# Substitutions in a nanobody designed against sucrose-6-phosphate hydrolase

The starting design was a 121-residue nanobody (VHH), modelled against a patch of strands and loops on sucrose-6-phosphate hydrolase from Enterobacterales. All structures and binding outcomes here were computed, not measured.

Target (possibly one domain of the enzyme): MKRNCTGQGNACDAPELDASRLEFELSAACAKLDFAGALHLTVDGNGLRLERASLQTGETLTRYWLGEVHHLRVLCDRSSVEIFINHGEGVMSSRYFPDQPARVRFEGASDITLRYWSLRGCMVE

Starting nanobody: QVQLVESGGGLVQAGDSLRLSCAASGLTSSIYVMGWFRQAPGREREFVASIRSSGKTFYGTDSVKGRFAISRDNAKNTMYLQMNSLKPEDTAVYYCAAAERGRGKGEVNYWGQGTQVTVSS

Co-folded model of the target and the binder:
Amino acid sequence: MKRNCTGQGNACDAPELDASRLEFELSAACAKLDFAGALHLTVDGNGLRLERASLQTGETLTRYWLGEVHHLRVLCDRSSVEIFINHGEGVMSSRYFPDQPARVRFEGASDITLRYWSLRGCMVE
Amino acid sequence: QVQLVESGGGLVQAGDSLRLSCAASGLTSSIYVMGWFRQAPGREREFVASIRSSGKTFYGTDSVKGRFAISRDNAKNTMYLQMNSLKPEDTAVYYCAAAERGRGKGEVNYWGQGTQVTVSS
């Protein structure tokens, strides 16, 4: 892969990843993802929800997906996330506005399979 | 636009059954999937069940599996949640939810106003 870096890790040992140019795939029974404290993605028996603080009020804005989750593919950069659910059955996109470096932390994840790619050098076309 | 109206909530005893209904009106041909969420006081809104226009169903946690059954009457544009063997922990406001075809594929676009279910011990 001439323009991408590829890595693989277990969520129990998963590092905090640089989200500024990142693609990852995730299969999990439960997972909680924290994007720089500004966007939170939760998958569990309660489905999938995506949470962000309102820029106007500070109140939590929550978006919900109606269905099971067995696979996620996530594309993210410094200010945005695009989530493909179950190989394209669902799609959710969000901006996020971190006041810290764009990193993703995998919290509370269990029975997780994770693959990830740092996307560098491929933007100049 | 789509409007969703829930009914069938109420006060019941542990072990009782209730059937919730959600009637959809407006541009209902755009609806791809319908479902139920619930929210107990001081807790986050949680997914209960969903049903696609195809009839395919999905249930949330094991605590509702086998006790709750979701169904859909396409002719009436109405979805139902049959709740059996109710427990006090099922006490919540139950919200009907719907998602349109093509937009956010399965992301909730419409909510009902909710119906209260109270299960006393």

Numbering is sequential along each chain, not by an antibody scheme. The nanobody's CDR3 ran alongside the target, with Gly106 and Val108 making backbone-to-backbone hydrogen bonds to target Leu66 and Tyr64, respectively. Binder Val33, Phe37, Phe47, Ser50, Ala97 and Val108 surrounded that leucine, while Phe37, Arg45, Val108 and Trp111 met the tyrosine. Salt bridges joined binder Glu44, Arg52 and Glu107 to target Arg49, Glu89 and Arg63, in that order.

Each step modified the incumbent, meaning the best design so far.

## Step 1: S50H+G104E

Ser50 in CDR2 rested against target Leu66, and Gly104 in CDR3 grazed target Val91. Predicted affinity fell, and the model found no reliable binding pose. Histidine may have crowded the leucine, though the new glutamate could also have contributed.

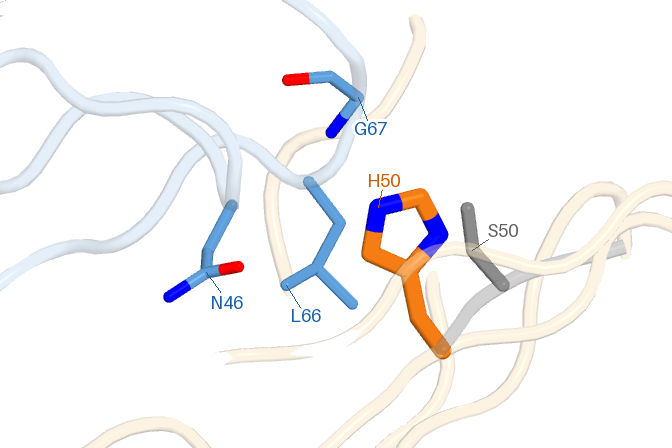
S50H is shown with the old side chain in gray, the new one in orange, and target Asn46, Leu66 and Gly67 in blue. Here and below, any dashes link polar atoms that lie close in one sampled model; only those that persist from model to model count as bonds in the text.

## Step 2: V33Q+V108F

Val33 in CDR1 touched target Leu66, while Val108 contacted both target Tyr64 and Leu66. The pair brought a large fall in predicted affinity, with no trustworthy pose. A polar amide and a bulky ring probably suited this close hydrophobic packing less well than two compact valines.

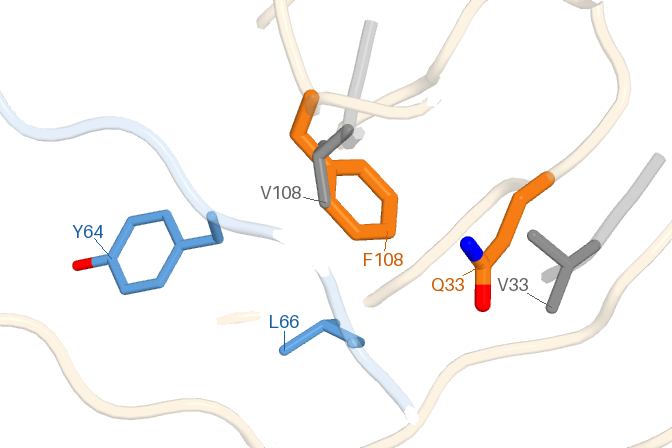
V33Q and V108F appear with target Tyr64 and Leu66.

## Step 3: S50L+V108W

Ser50 and Val108, both in contact with target Leu66, were exchanged for larger hydrophobic residues. Predicted affinity fell steeply, and the nanobody could not be placed with confidence. The likely problem was a lack of room, which extra hydrophobicity would not offset.

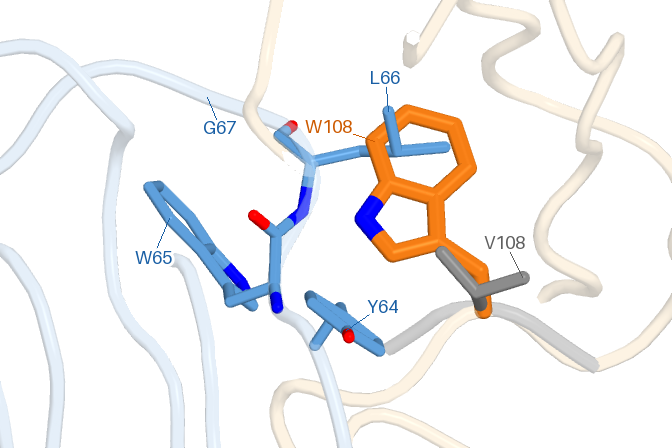
V108W is overlaid on the incumbent's pose beside target Tyr64, Trp65, Leu66 and Gly67.

## Step 4: R52K+E100G

Arg52 in CDR2 formed the salt bridge to target Glu89, whereas Glu100 in CDR3 had no stable contact. Predicted affinity rose, and both substitutions were carried forward in a new incumbent.

Lys52 kept the bridge, and Gly100 still had no steady partner. Binder Arg45, Glu46 and Lys105 lost their respective contacts with target Tyr64, Asn46 and Gly88, so the contacts do not explain the gain. Lysine may have fitted better, or glycine may have relaxed CDR3.

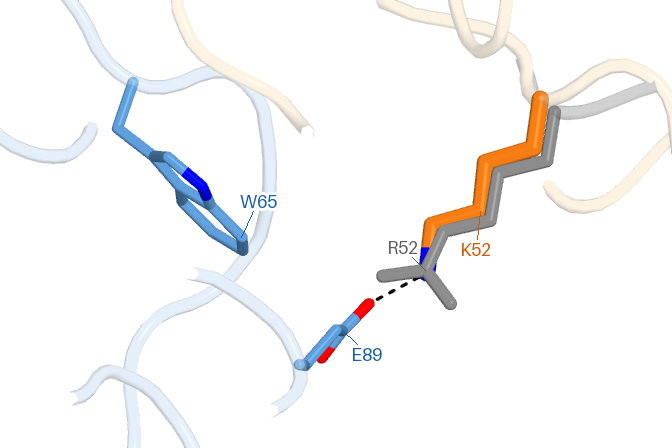
R52K is drawn with target Trp65 and Glu89.

## Step 5: G35I+E107S

Gly35 in CDR1 only brushed target Leu66. Glu107 lay against target Arg63 and Met92, pairing its charge with the arginine. A sharp fall in predicted affinity followed, and no dependable pose emerged. Serine cannot supply that salt bridge, and isoleucine may have taken space the leucine needed.

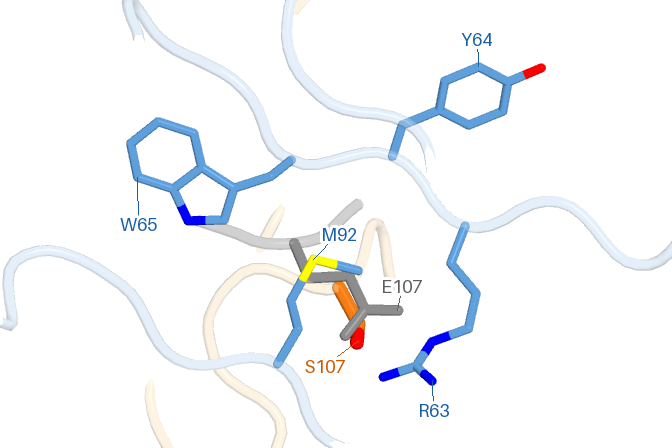
E107S is superimposed on the incumbent's pose with target Arg63, Tyr64, Trp65 and Met92.

## Step 6: V33D+G106Y

Val33 packed against target Leu66, and Gly106 bonded to the same residue's backbone. With both replaced, predicted affinity fell a long way.

Tyr106 kept the backbone bond and added packing on target Trp65 and Glu89, but Asp33 hardly reached the leucine. The binder's Lys52 salt bridge disappeared, as did a hydrogen bond from its Lys105 backbone to target Trp65. A charge beside the leucine was probably costly, and the tyrosine may have disturbed the bridge.

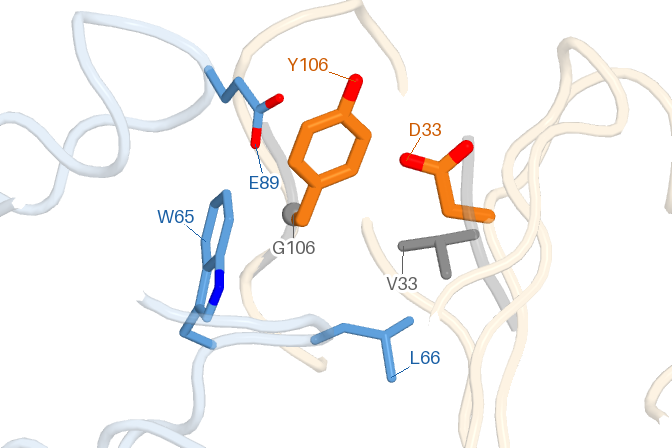
V33D and G106Y are shown near target Trp65, Leu66 and Glu89.

## Step 7: S50N+G104Q

In the incumbent, Ser50 and Gly104 made only glancing contact with target Leu66 and Val91, respectively. Predicted affinity fell when both became amides.

The modelled interface nevertheless grew. Asn50 packed on target Leu66 and bonded to its backbone, while Gln104 hydrogen-bonded to target Arg63 and Ser93 and touched Met92. These gains leave the result unexplained, although stripping water from polar groups can cost more than their new bonds return.

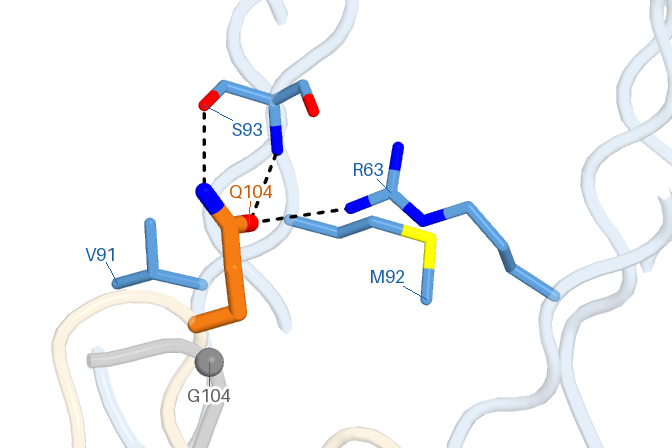
G104Q appears among target Arg63, Val91, Met92 and Ser93.

## Step 8: F58Y+G106N

Phe58 in CDR2 leaned on target Glu68, and Gly106 held its backbone bond to target Leu66. Predicted affinity was essentially unchanged, so the incumbent stayed.

Tyr58 made the same contact as phenylalanine. Asn106 preserved the backbone bond, added another hydrogen bond to the leucine's backbone and packed against target Trp65. Position 106 could apparently accept a side chain, at least in this pairing.

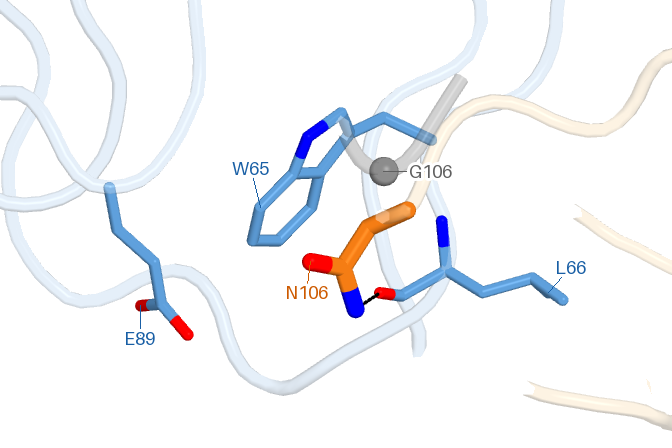
G106N is pictured with target Trp65, Leu66 and Glu89.

## Step 9: F58Y+G106D

Phe58, beside target Glu68, again became tyrosine, while Gly106, the backbone partner of target Leu66, became aspartate. Predicted affinity fell heavily, leaving no credible pose.

Only aspartate versus asparagine separated this variant from step 8, which points to position 106. The two are similar in size, so the likely cause was charge, through repulsion from nearby target Glu89 or partial burial against target Trp65.

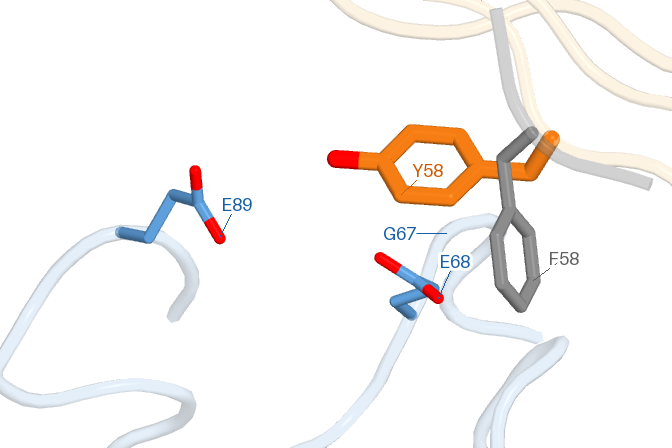
F58Y is shown with target Gly67, Glu68 and Glu89.

## Step 10: G35F+Y59M

Gly35 sat just within reach of target Leu66, and Tyr59 in CDR2 had no persistent target contact. The result was a large fall in predicted affinity and an uncertain pose. A phenyl ring plausibly obstructed the leucine's seat, though an effect of Met59 on CDR2 could not be excluded.

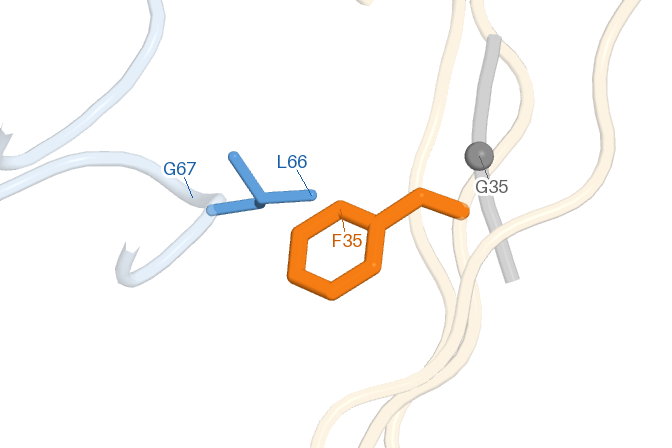
G35F is drawn beside target Leu66 and Gly67.

## Step 11: G35Y+R103H

Gly35, lightly touching target Leu66, was changed along with Arg103, a CDR3 residue without a steady partner. Predicted affinity fell far below the incumbent's, and no convincing pose was found. A similar result with a different second substitution strengthened the suspicion that position 35 had no room for a large side chain.

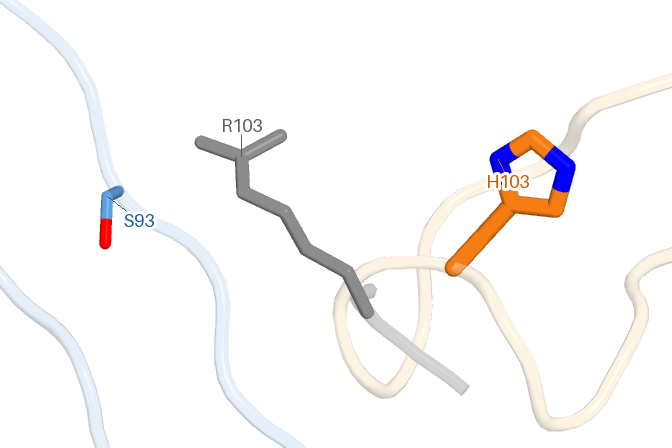
R103H is laid onto the incumbent's pose near target Ser93.

## Step 12: S50T+E107L

Ser50 skimmed target Leu66, while Glu107 bridged to target Arg63 and lay against Met92. Here predicted affinity fell sharply, without a reliable pose. Leucine could offer packing but no countercharge for the arginine, consistent with step 5. Threonine's extra methyl group may also have hurt.

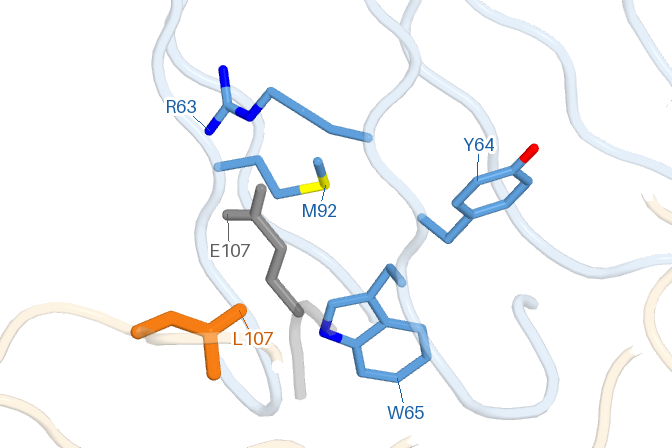
E107L is placed on the incumbent's pose with target Arg63, Tyr64, Trp65 and Met92.

## Step 13: Y59P+G106A

Tyr59 made no lasting contact, and Gly106 paired with the backbone of target Leu66. This combination produced a fall in predicted affinity.

Ala106 touched target Trp65 but lost the backbone bond, and binder Lys105 lost its bond to that tryptophan. Pro59 gained no contact. Weaker backbone pairing was a plausible cause, but size at 106 cannot explain it, since the larger asparagine and tyrosine kept the bond to the leucine. Proline may also have distorted CDR2.

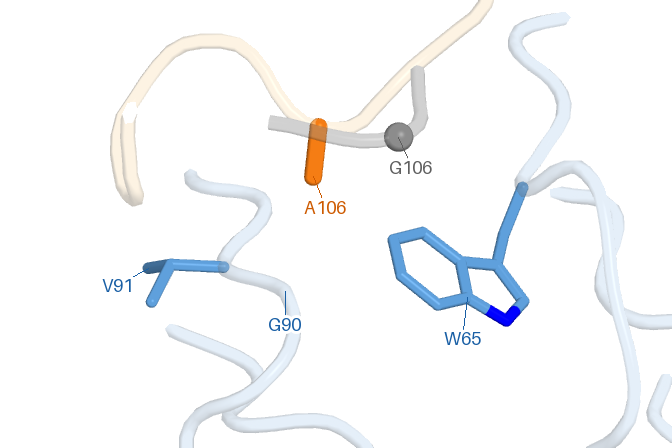
G106A appears with target Trp65, Gly90 and Val91.

## Step 14: G35R+R103T

Gly35 had marginal contact with target Leu66, and Arg103 had no regular contact at all. Predicted affinity fell by a wide margin, and the model could not settle on a pose. A long, charged arginine at 35 was probably a poor match for the tight, nonpolar space around the leucine.

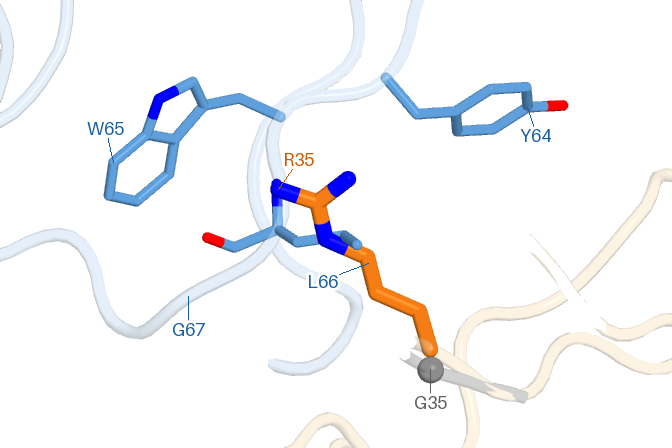
G35R is overlaid on the incumbent's pose with target Tyr64, Trp65, Leu66 and Gly67.

## Step 15: G35P+G104P

Prolines replaced Gly35 and Gly104, which grazed target Leu66 and Val91, respectively. Predicted affinity fell.

Pro35 packed against the leucine and Pro104 against target Gly90 and Val91. However, binder Phe37 lost its contact with the leucine, and Lys52 lost its salt bridge. The rigid prolines may have gained local packing by shifting more useful contacts out of place.

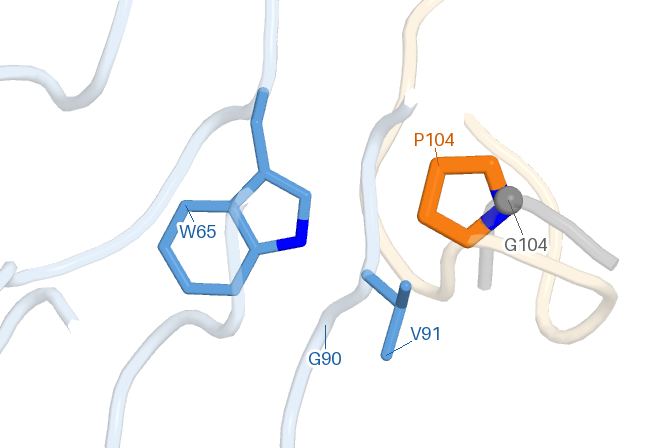
G104P is shown beside target Trp65, Gly90 and Val91.

## Step 16: A99G+N109G

Ala99 and Asn109 lay toward opposite ends of CDR3, neither in steady contact with the target. Predicted affinity rose substantially, making this variant the incumbent.

Gly99 just brushed target Leu66, and Gly109 made no stable contact. Elsewhere, binder Tyr32 gained a hydrogen bond to target Glu89, while binder Glu44 lost its bridge to target Arg49. These changes hardly account for so large a rise. The glycines may have let CDR3 settle with less strain, but neither was tested alone.

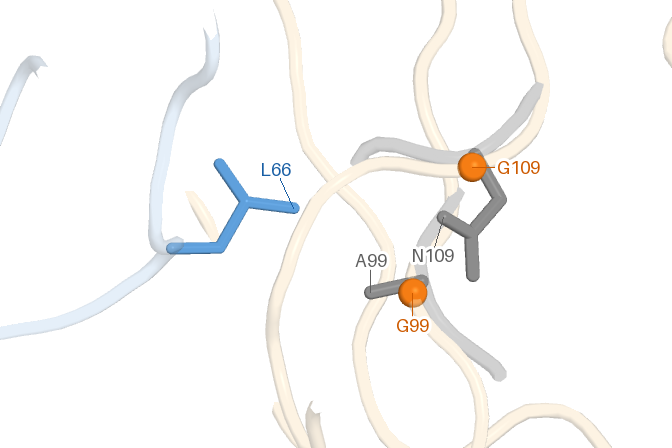
A99G and N109G are drawn with target Leu66.

## The final design and what the target wants

The best design overall came from step 16 and carried R52K+A99G+E100G+N109G. Its predicted affinity was far above that of the start, and its interface was modelled with confidence.

Final nanobody: QVQLVESGGGLVQAGDSLRLSCAASGLTSSIYVMGWFRQAPGREREFVASIKSSGKTFYGTDSVKGRFAISRDNAKNTMYLQMNSLKPEDTAVYYCAAGGRGRGKGEVGYWGQGTQVTVSS

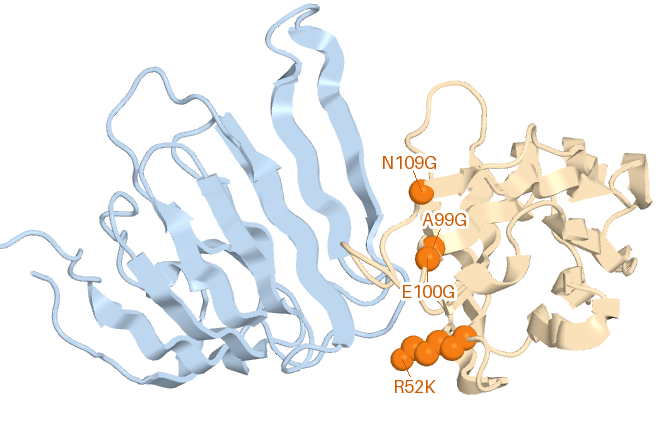
The whole final complex shows the target in pale blue, the binder in pale orange and the side chains that differ from the start as orange spheres.

The predictions favored a snug, largely hydrophobic seat for target Leu66 and Tyr64. On the binder, that meant compact valines at 33 and 108, aromatics at 37, 47 and 111, and very small residues at 35 and 50. Every variant that enlarged Gly35, Ser50 or Val108 had lower predicted affinity, although each carried a second substitution.

Around that seat, they favored backbone pairing from binder positions 106 and 108, an acid at 107 for target Arg63, and an aromatic ring at 58 against target Glu68. Target Glu89 was met by a positive charge at binder position 52 and a hydrogen bond from Tyr32. At binder position 106, glycine or neutral asparagine was acceptable, while aspartate was strongly disfavored.

Overall, the predictions argued against adding bulk or charge around target Leu66, and against treating extra contacts as progress. Both rises in predicted affinity preserved the core and included glycines at CDR3 positions that had no steady target contact.